# Mutating a minibinder against a HindI-like C-terminal domain

The starting design was a 94-residue minibinder that laid two helices against a mostly helical surface of its target, a Type I restriction enzyme HindI endonuclease subunit-like C-terminal domain-containing protein. All structures here, and all gains, losses and neutral effects, were computational estimates rather than measurements.

Target sequence: MRQASERGEALGLSDDEVAFYDALETNDSAVKVLGDEALRAIARELVATVRANVTIDWTVRENVRAQLRVLVKRILRKHGYPPDKQEKATRTVLEQAEMLSEQWAAA

Starting binder: SRRRLFRIFAKLRRAQVRLLRRRLARDEDADDKAQEFHRGQAGVYRRLRRETDDEEDIVRIMARELVRYMESIGIDAEGDEEEFAAAFRAALAQ

Folding the sequences together gives this model.
Amino acid sequence: MRQASERGEALGLSDDEVAFYDALETNDSAVKVLGDEALRAIARELVATVRANVTIDWTVRENVRAQLRVLVKRILRKHGYPPDKQEKATRTVLEQAEMLSEQWAAA
Amino acid sequence: SRRRLFRIFAKLRRAQVRLLRRRLARDEDADDKAQEFHRGQAGVYRRLRRETDDEEDIVRIMARELVRYMESIGIDAEGDEEEFAAAFRAALAQ
Repeated sequence: MRQASERGEALGLSDDEVAFYDALETNDSAVKVLGDEALRAIARELVATVRANVTIDWTVRENVRAQLRVLVKRILRKHGYPPDKQEKATRTVLEQAEMLSEQWAAA
Repeated sequence: SRRRLFRIFAKLRRAQVRLLRRRLARDEDADDKAQEFHRGQAGVYRRLRRETDDEEDIVRIMARELVRYMESIGIDAEGDEEEFAAAFRAALAQ
């Protein structure tokens, strides 16, 4: 049975999207500049992009990791995520993507 | 299950970051520190997946990890572990 989180219902996001939203929200300056709707949009695009670009064992394939890093940076830049926070947020997002792909593989 | 473990973990990581940010309210580097902490919890998740799916174990491990991080950046959090654990139990009850 699917168990949707109360936070996911409140934000209109799936559990996977909430995980990225939480990662992005750790930067309070980004929340103040972008607001909630933009962060939700970034989170949705991140889940879609990760799903489209990860394969089994992508975390050990440097070319796939590098490509995903570029795509994540583009998404953050496209949505106006604060430039001085983009590099660290990219690292945080990639770590979250690793966790989610491990969860998807285990299922 | 792994899905249940991840949901508990994610809820508690959110609570950890909230408590950490309260202590960092006027810290110039608060965003960087919150992000560093958030990233560091990936290793904690992998440890939990290997060692336990018991809710109380998860609560106590994550409370200690928050205390350890706070102390590593110069915040005196000695004695706060039980307060954090109580907050985590409350978060899971919602």

From binder helix 1, Phe6 reached the target's Ala19, Met99, Leu100 and Gln103, while arginines paired with target aspartates. Helix 2 ran from the target's Asn27 and Lys85, past Thr92 and Met99, to Glu102. Each variant was compared with its parent, the best design so far, and only improvements were carried forward.

## 1. p.Arg39Ile

With p.Arg39Ile present, the binder's predicted hold on the target loosened greatly. This helix 2 arginine had touched the target's Arg91, despite their like charges, and hydrogen-bonded to its Thr92. Isoleucine left no reliable binding pose, so this parent may have depended on those contacts.

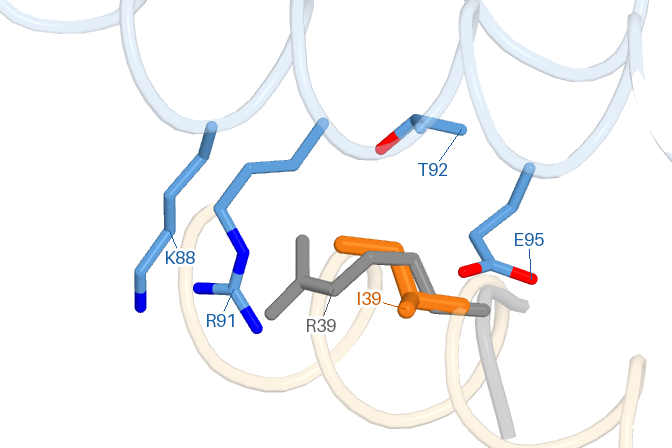
The p.Arg39Ile site, with the old side chain gray, the new one orange, and target Lys88, Arg91, Thr92 and Glu95 blue. Dashes in these pictures mark polar contacts in a single prediction; the description keeps to bonds found in a majority of the models.

## 2. p.Ala15Val

The modeled complex suggested that p.Ala15Val left binding about unchanged. Neither residue at this helix 1 position touched the target consistently, which probably explained the indifference. Binder Gln35 lost a hydrogen bond to the backbone of target Ala89 at no evident cost.

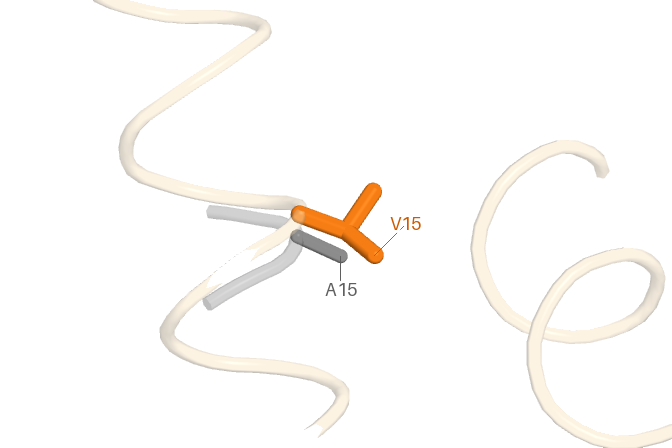
The p.Ala15Val site, with no target residue near enough to draw.

## 3. p.Arg14Lys

Modeling suggested that, upon p.Arg14Lys, the binder lost much of its affinity. Arg14, in helix 1, had formed a salt bridge with target Asp22 while resting against target Arg7. Lysine kept the charge, yet the variant could not be placed with confidence. Arginine's reach and flat guanidinium group probably mattered.

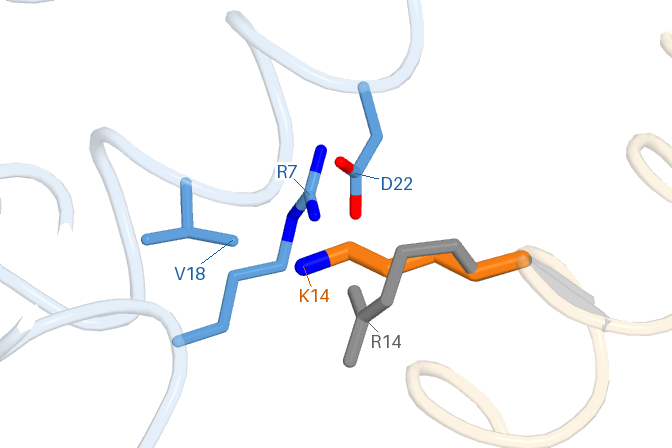
The p.Arg14Lys variant overlaid on the parent's pose, beside target Arg7, Val18 and Asp22.

## 4. p.Arg39Lys

Putting p.Arg39Lys on the binder sent predicted binding far below the parent's. Where arginine had met target Arg91 and Thr92, lysine gave no dependable arrangement. Positive charge alone was apparently not what this position contributed.

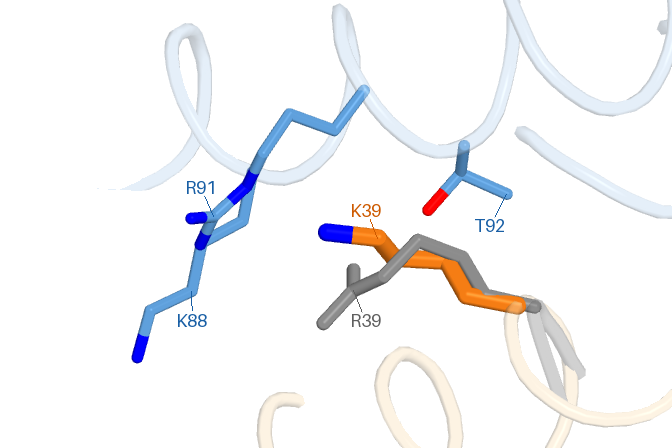
The p.Arg39Lys variant overlaid on the parent's pose, beside target Lys88, Arg91 and Thr92.

## 5. p.Tyr45Arg

Relative to the parent, p.Tyr45Arg weakened the computed association. The helix 2 tyrosine had rested on target Met99, and with arginine the pose became uncertain. A flexible, charged side chain was probably a poorer partner for methionine than an aromatic ring.

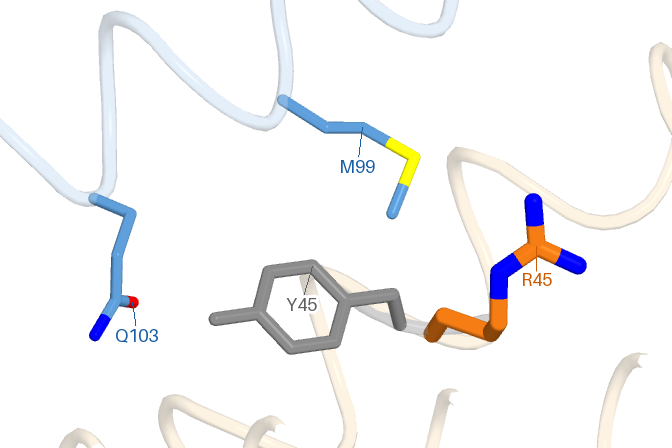
The p.Tyr45Arg variant overlaid on the parent's pose, beside target Met99 and Gln103.

## 6. p.Phe6Ala

With p.Phe6Ala in place, the predicted grip loosened sharply. The helix 1 ring had spanned target Ala19, Met99, Leu100 and Gln103. Trimming it to a methyl group left no convincing pose, as one would expect after removing a hydrophobic anchor.

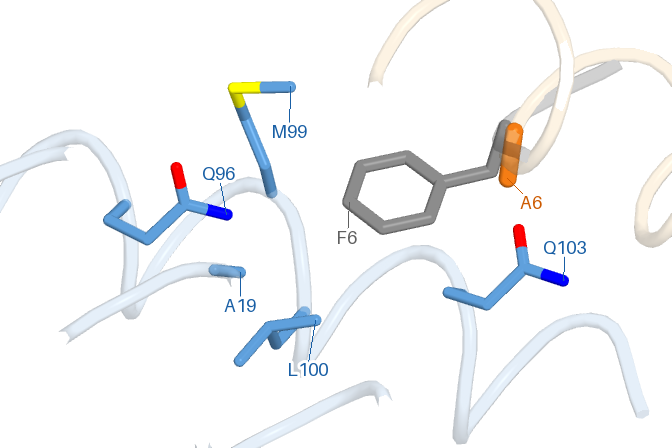
The p.Phe6Ala variant overlaid on the parent's pose, near target Ala19, Met99, Leu100 and Gln103.

## 7. p.Tyr45Phe

The modeled complex suggested that p.Tyr45Phe tightened binding, and this variant became the parent. The ring stayed on target Met99 and now also met target Gln103. Together with the arginine result, this implied a preference for a nonpolar ring without a polar tip.

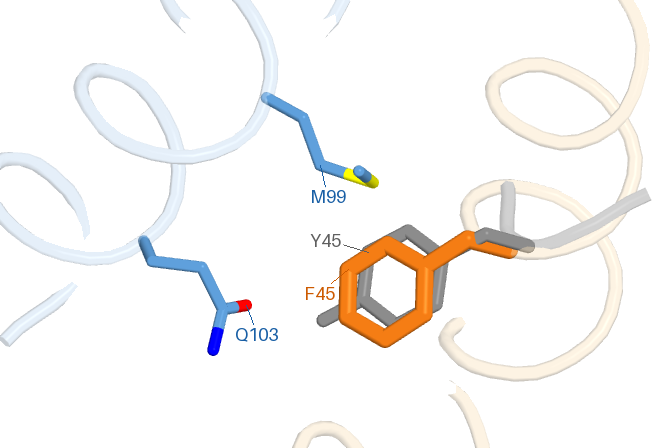
The p.Tyr45Phe site with target Met99 and Gln103.

## 8. p.Asp31Arg

Upon p.Asp31Arg, the binder lost a great deal of modeled affinity. Asp31, in helix 2, had hydrogen-bonded to the backbone of target Asp28 and Ser29 and to the serine side chain, and had paired with target Lys85. The arginine variant had no trustworthy pose, plausibly because it could not accept those bonds and would repel the lysine.

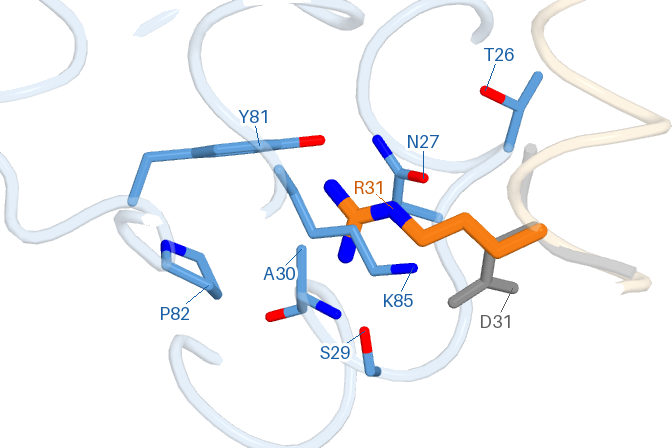
The p.Asp31Arg variant overlaid on the parent's pose, near target Asn27, Ser29 and Lys85.

## 9. p.His38Tyr

Placing p.His38Tyr on the binder raised predicted binding, and the mutation was kept. The helix 2 histidine had lain against target Asp22, Ala23, Thr26 and Thr92. Tyrosine retained all but Asp22 and added a hydrogen bond to target Gln96. That longer polar reach apparently outweighed losses elsewhere, including the salt bridge from binder Asp31 to target Lys85.

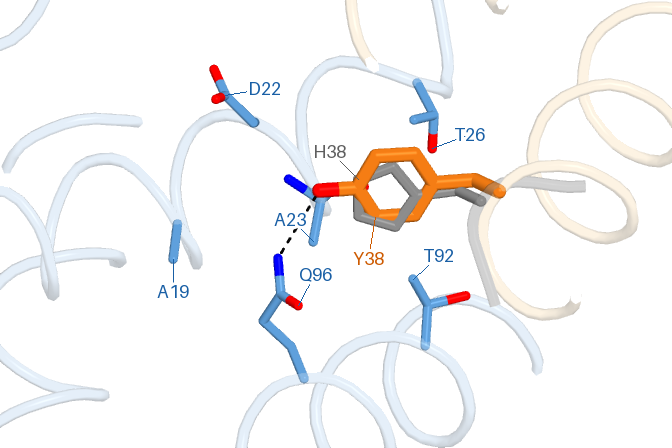
The p.His38Tyr site with target Asp22, Ala23, Thr26, Thr92 and Gln96.

## 10. p.Ala42Ile

Relative to the parent, p.Ala42Ile strengthened the predicted association and was carried forward. Alanine in helix 2 had touched target Glu95 and Met99, and isoleucine also reached Gln96, probably filling spare room. Binder Tyr38 gained a hydrogen bond to the backbone of target Ala19, although binder Phe9 slipped off target Met99.

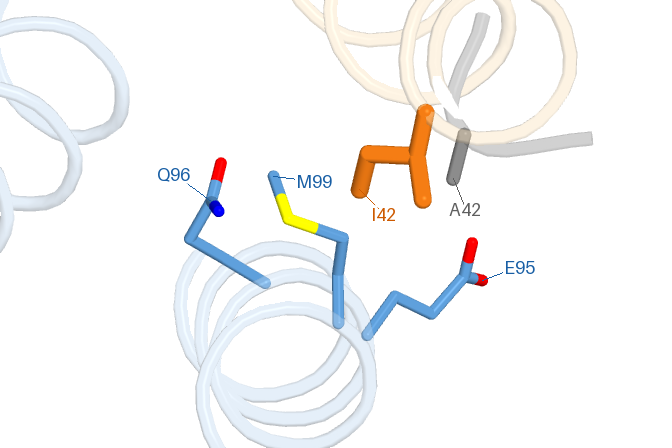
The p.Ala42Ile site with target Glu95, Gln96 and Met99.

## 11. p.Ala10Leu

Once p.Ala10Leu was present, the computed hold tightened, giving a new parent. The helix 1 alanine had only grazed target Asp22, whereas leucine settled against target Asp15 and Ala19. Binder Phe9 also returned to target Met99. The larger side chain seemed to close a gap.

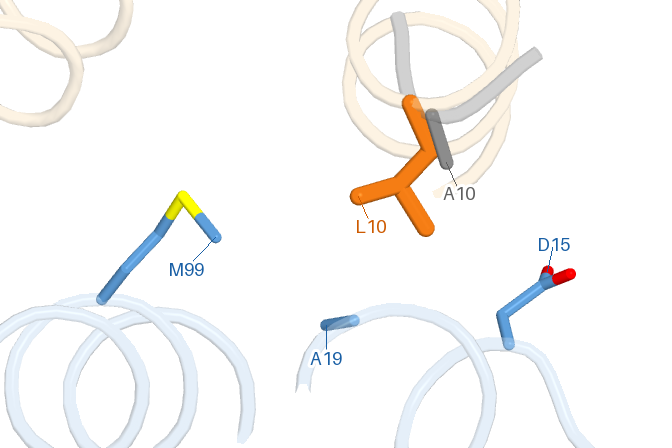
The p.Ala10Leu site with target Asp15, Ala19 and Met99.

## 12. p.Arg39Ile

The modeled complex suggested that p.Arg39Ile tightened binding in this parent, and it was kept. By now binder Arg39 had lost its hydrogen bond to target Thr92 and merely leaned on the like-charged target Arg91. Isoleucine removed that pairing and nestled against target Thr92 and Glu95.

The same mutation had been very costly in the starting design. The intervening mutations had probably secured the interface enough to make the arginine dispensable.

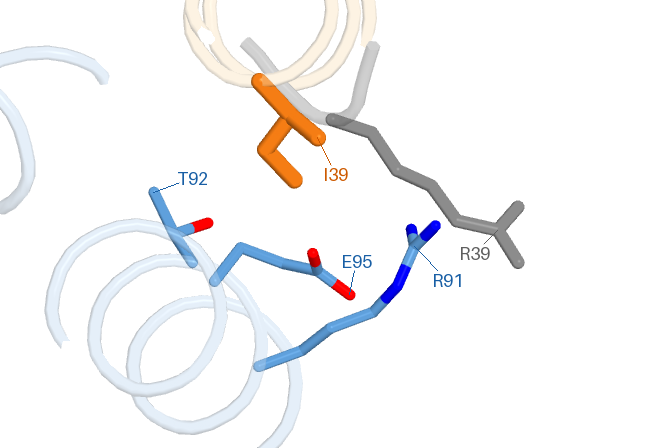
The p.Arg39Ile site with target Arg91, Thr92 and Glu95.

## 13. p.Phe6Tyr

Modeling suggested that, upon p.Phe6Tyr, the binder lost affinity. Tyrosine hydrogen-bonded to target Asp16 and Gln96 and touched Met99 and Gln103, but gave up phenylalanine's contacts with target Asp15 and Leu100. The new bonds apparently did not repay the altered packing and the cost of taking a hydroxyl out of water.

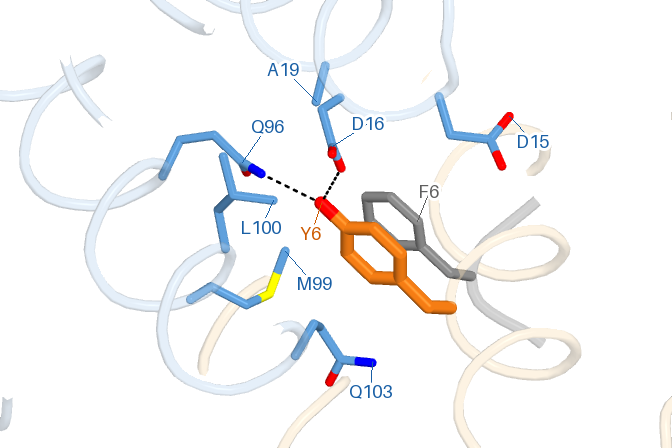
The p.Phe6Tyr site with target Asp15, Asp16, Gln96, Met99, Leu100 and Gln103.

## 14. p.Ile42Val

Introducing p.Ile42Val brought predicted binding down. One carbon smaller, valine kept target Met99 but missed Glu95 and Gln96, and binder Tyr38 lost its hydrogen bond to that glutamine. Like alanine, valine seemed too small for the space.

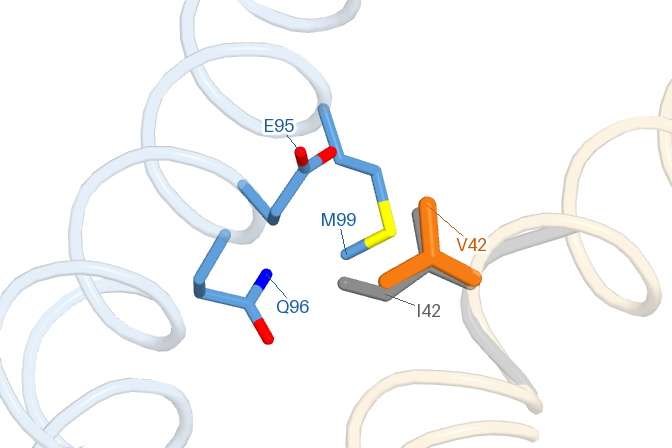
The p.Ile42Val site with target Glu95, Gln96 and Met99.

## 15. p.Arg2Phe

Relative to the parent, p.Arg2Phe weakened the modeled association. Near the start of helix 1, arginine had hydrogen-bonded to target Gln103 and touched Ala106, while phenylalanine only rested against the glutamine. Binder Phe45 also lost target Gln103, and binder Arg49 its salt bridge to target Glu102, suggesting that the disturbance spread to helix 2.

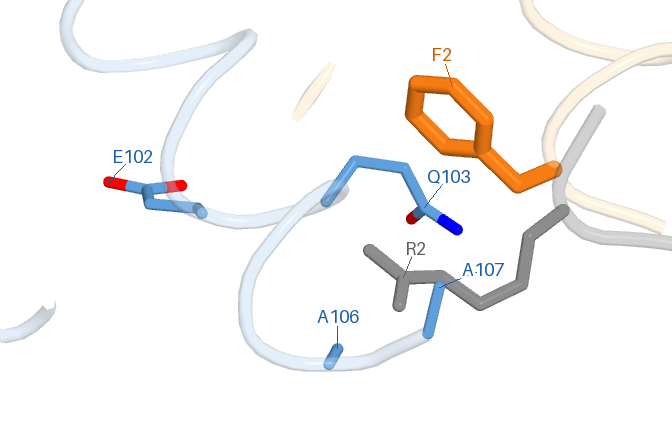
The p.Arg2Phe site with target Glu102, Gln103, Ala106 and Ala107.

## 16. p.Phe6Ile

With p.Phe6Ile present, the predicted hold became far looser. Isoleucine reached target Met99 but neither Asp15 nor Leu100, and binder Leu10 also lost target Asp15. Hydrophobicity alone did not seem to replace the ring's length and flat shape.

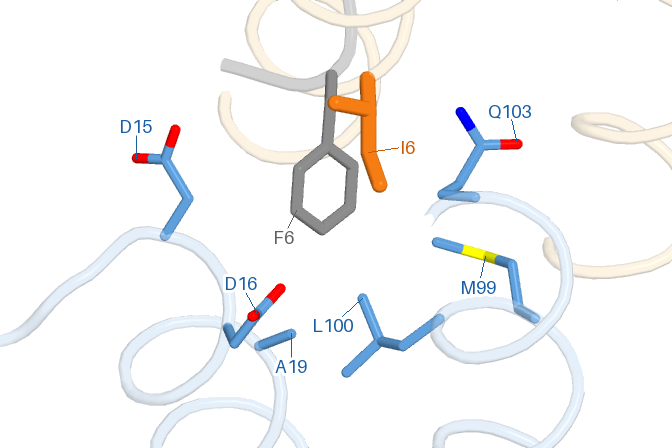
The p.Phe6Ile site with target Asp15, Ala19, Met99 and Leu100.

## 17. p.Ile39Phe

The modeled complex suggested that p.Ile39Phe greatly loosened binding. The ring kept target Thr92 and Glu95 and added Arg91, but binder Tyr38 lost its hydrogen bond to target Gln96, and target Lys85 switched from binder Asp31 to Asp32. The extra bulk may have shifted helix 2, though the contacts did not fully explain so large a loss.

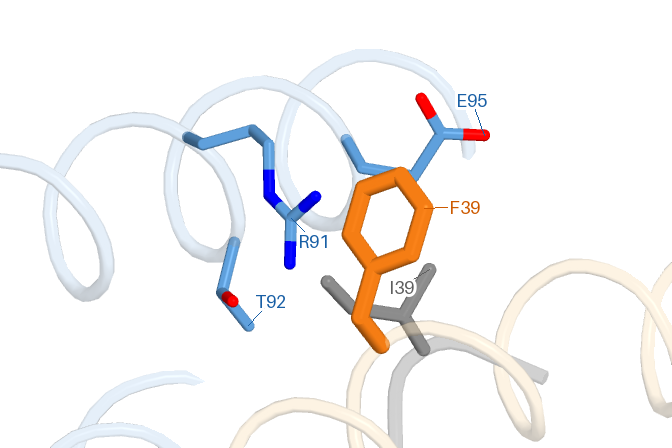
The p.Ile39Phe site with target Arg91, Thr92 and Glu95.

## 18. p.Gln35His

Modeling suggested that, upon p.Gln35His, the binder roughly retained its affinity, so the parent stayed. The helix 2 glutamine had hydrogen-bonded to target Thr92 and the backbone of target Lys88. Histidine bonded to target Thr92 and Asn27 and also touched Thr26. Meanwhile binder Tyr38 lost target Thr26 and binder Asp32 its packing against target Lys88, so the changes may have canceled out.

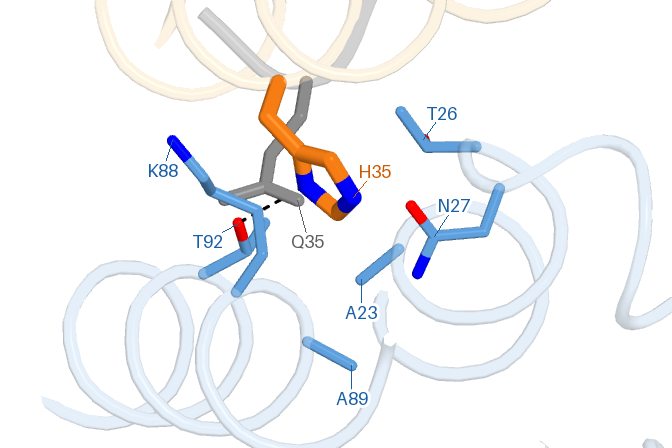
The p.Gln35His site with target Thr26, Asn27, Lys88 and Thr92.

## 19. p.Tyr38Asn

Putting p.Tyr38Asn on the binder drove predicted binding steeply down. Tyrosine had linked the backbone of target Ala19 with target Gln96 through hydrogen bonds, while covering the target's Asp22, Ala23, Thr26 and Thr92. Asparagine offered only a hydrogen bond to target Thr26 and was presumably too short to span the site.

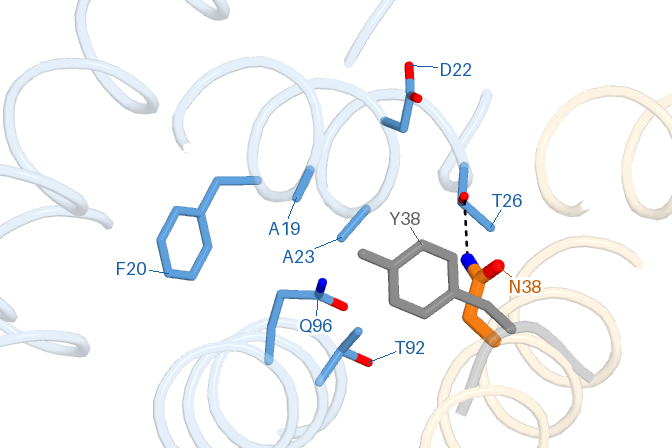
The p.Tyr38Asn site with target Ala19, Asp22, Ala23, Thr26, Thr92 and Gln96.

## The resulting design and the target's preferences

The best design was variant 12, carrying p.Ala10Leu/p.His38Tyr/p.Arg39Ile/p.Ala42Ile/p.Tyr45Phe. It was predicted to bind far better than the starting design, with a confidently modeled interface.

Final binder: SRRRLFRIFLKLRRAQVRLLRRRLARDEDADDKAQEFYIGQIGVFRRLRRETDDEEDIVRIMARELVRYMESIGIDAEGDEEEFAAAFRAALAQ

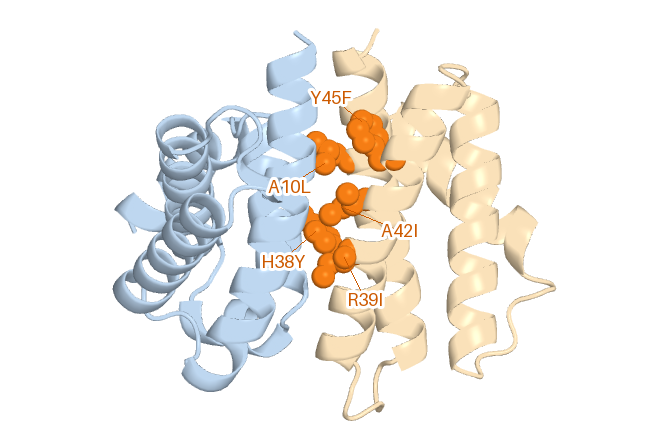
The whole final complex, with the target pale blue, the binder pale orange and the side chains that differ from the start as orange spheres.

The predictions favored a closely fitted hydrophobic center around the target's Ala19, Thr92 and Met99. On the binder, that meant phenylalanine at positions 6 and 45, leucine at 10, isoleucine at 42, and a tyrosine at 38 that both packed and hydrogen-bonded. Isoleucine was favored at 39 once the other mutations were present, whereas the starting design did far better with arginine.

Around that center, the models favored keeping binder Arg2 by target Gln103, binder Arg14 by target Asp22, and binder Asp31 by the target's Asp28 backbone and Lys85. Binder position 15 tolerated valine, and 35 tolerated histidine.

The predictions argued against shrinking binder residues 6, 38 or 42, adding a hydroxyl at 6, or placing phenylalanine at 2 or 39. They also disfavored arginine at 31 or 45, and lysine as a stand-in for arginine at 14 or 39.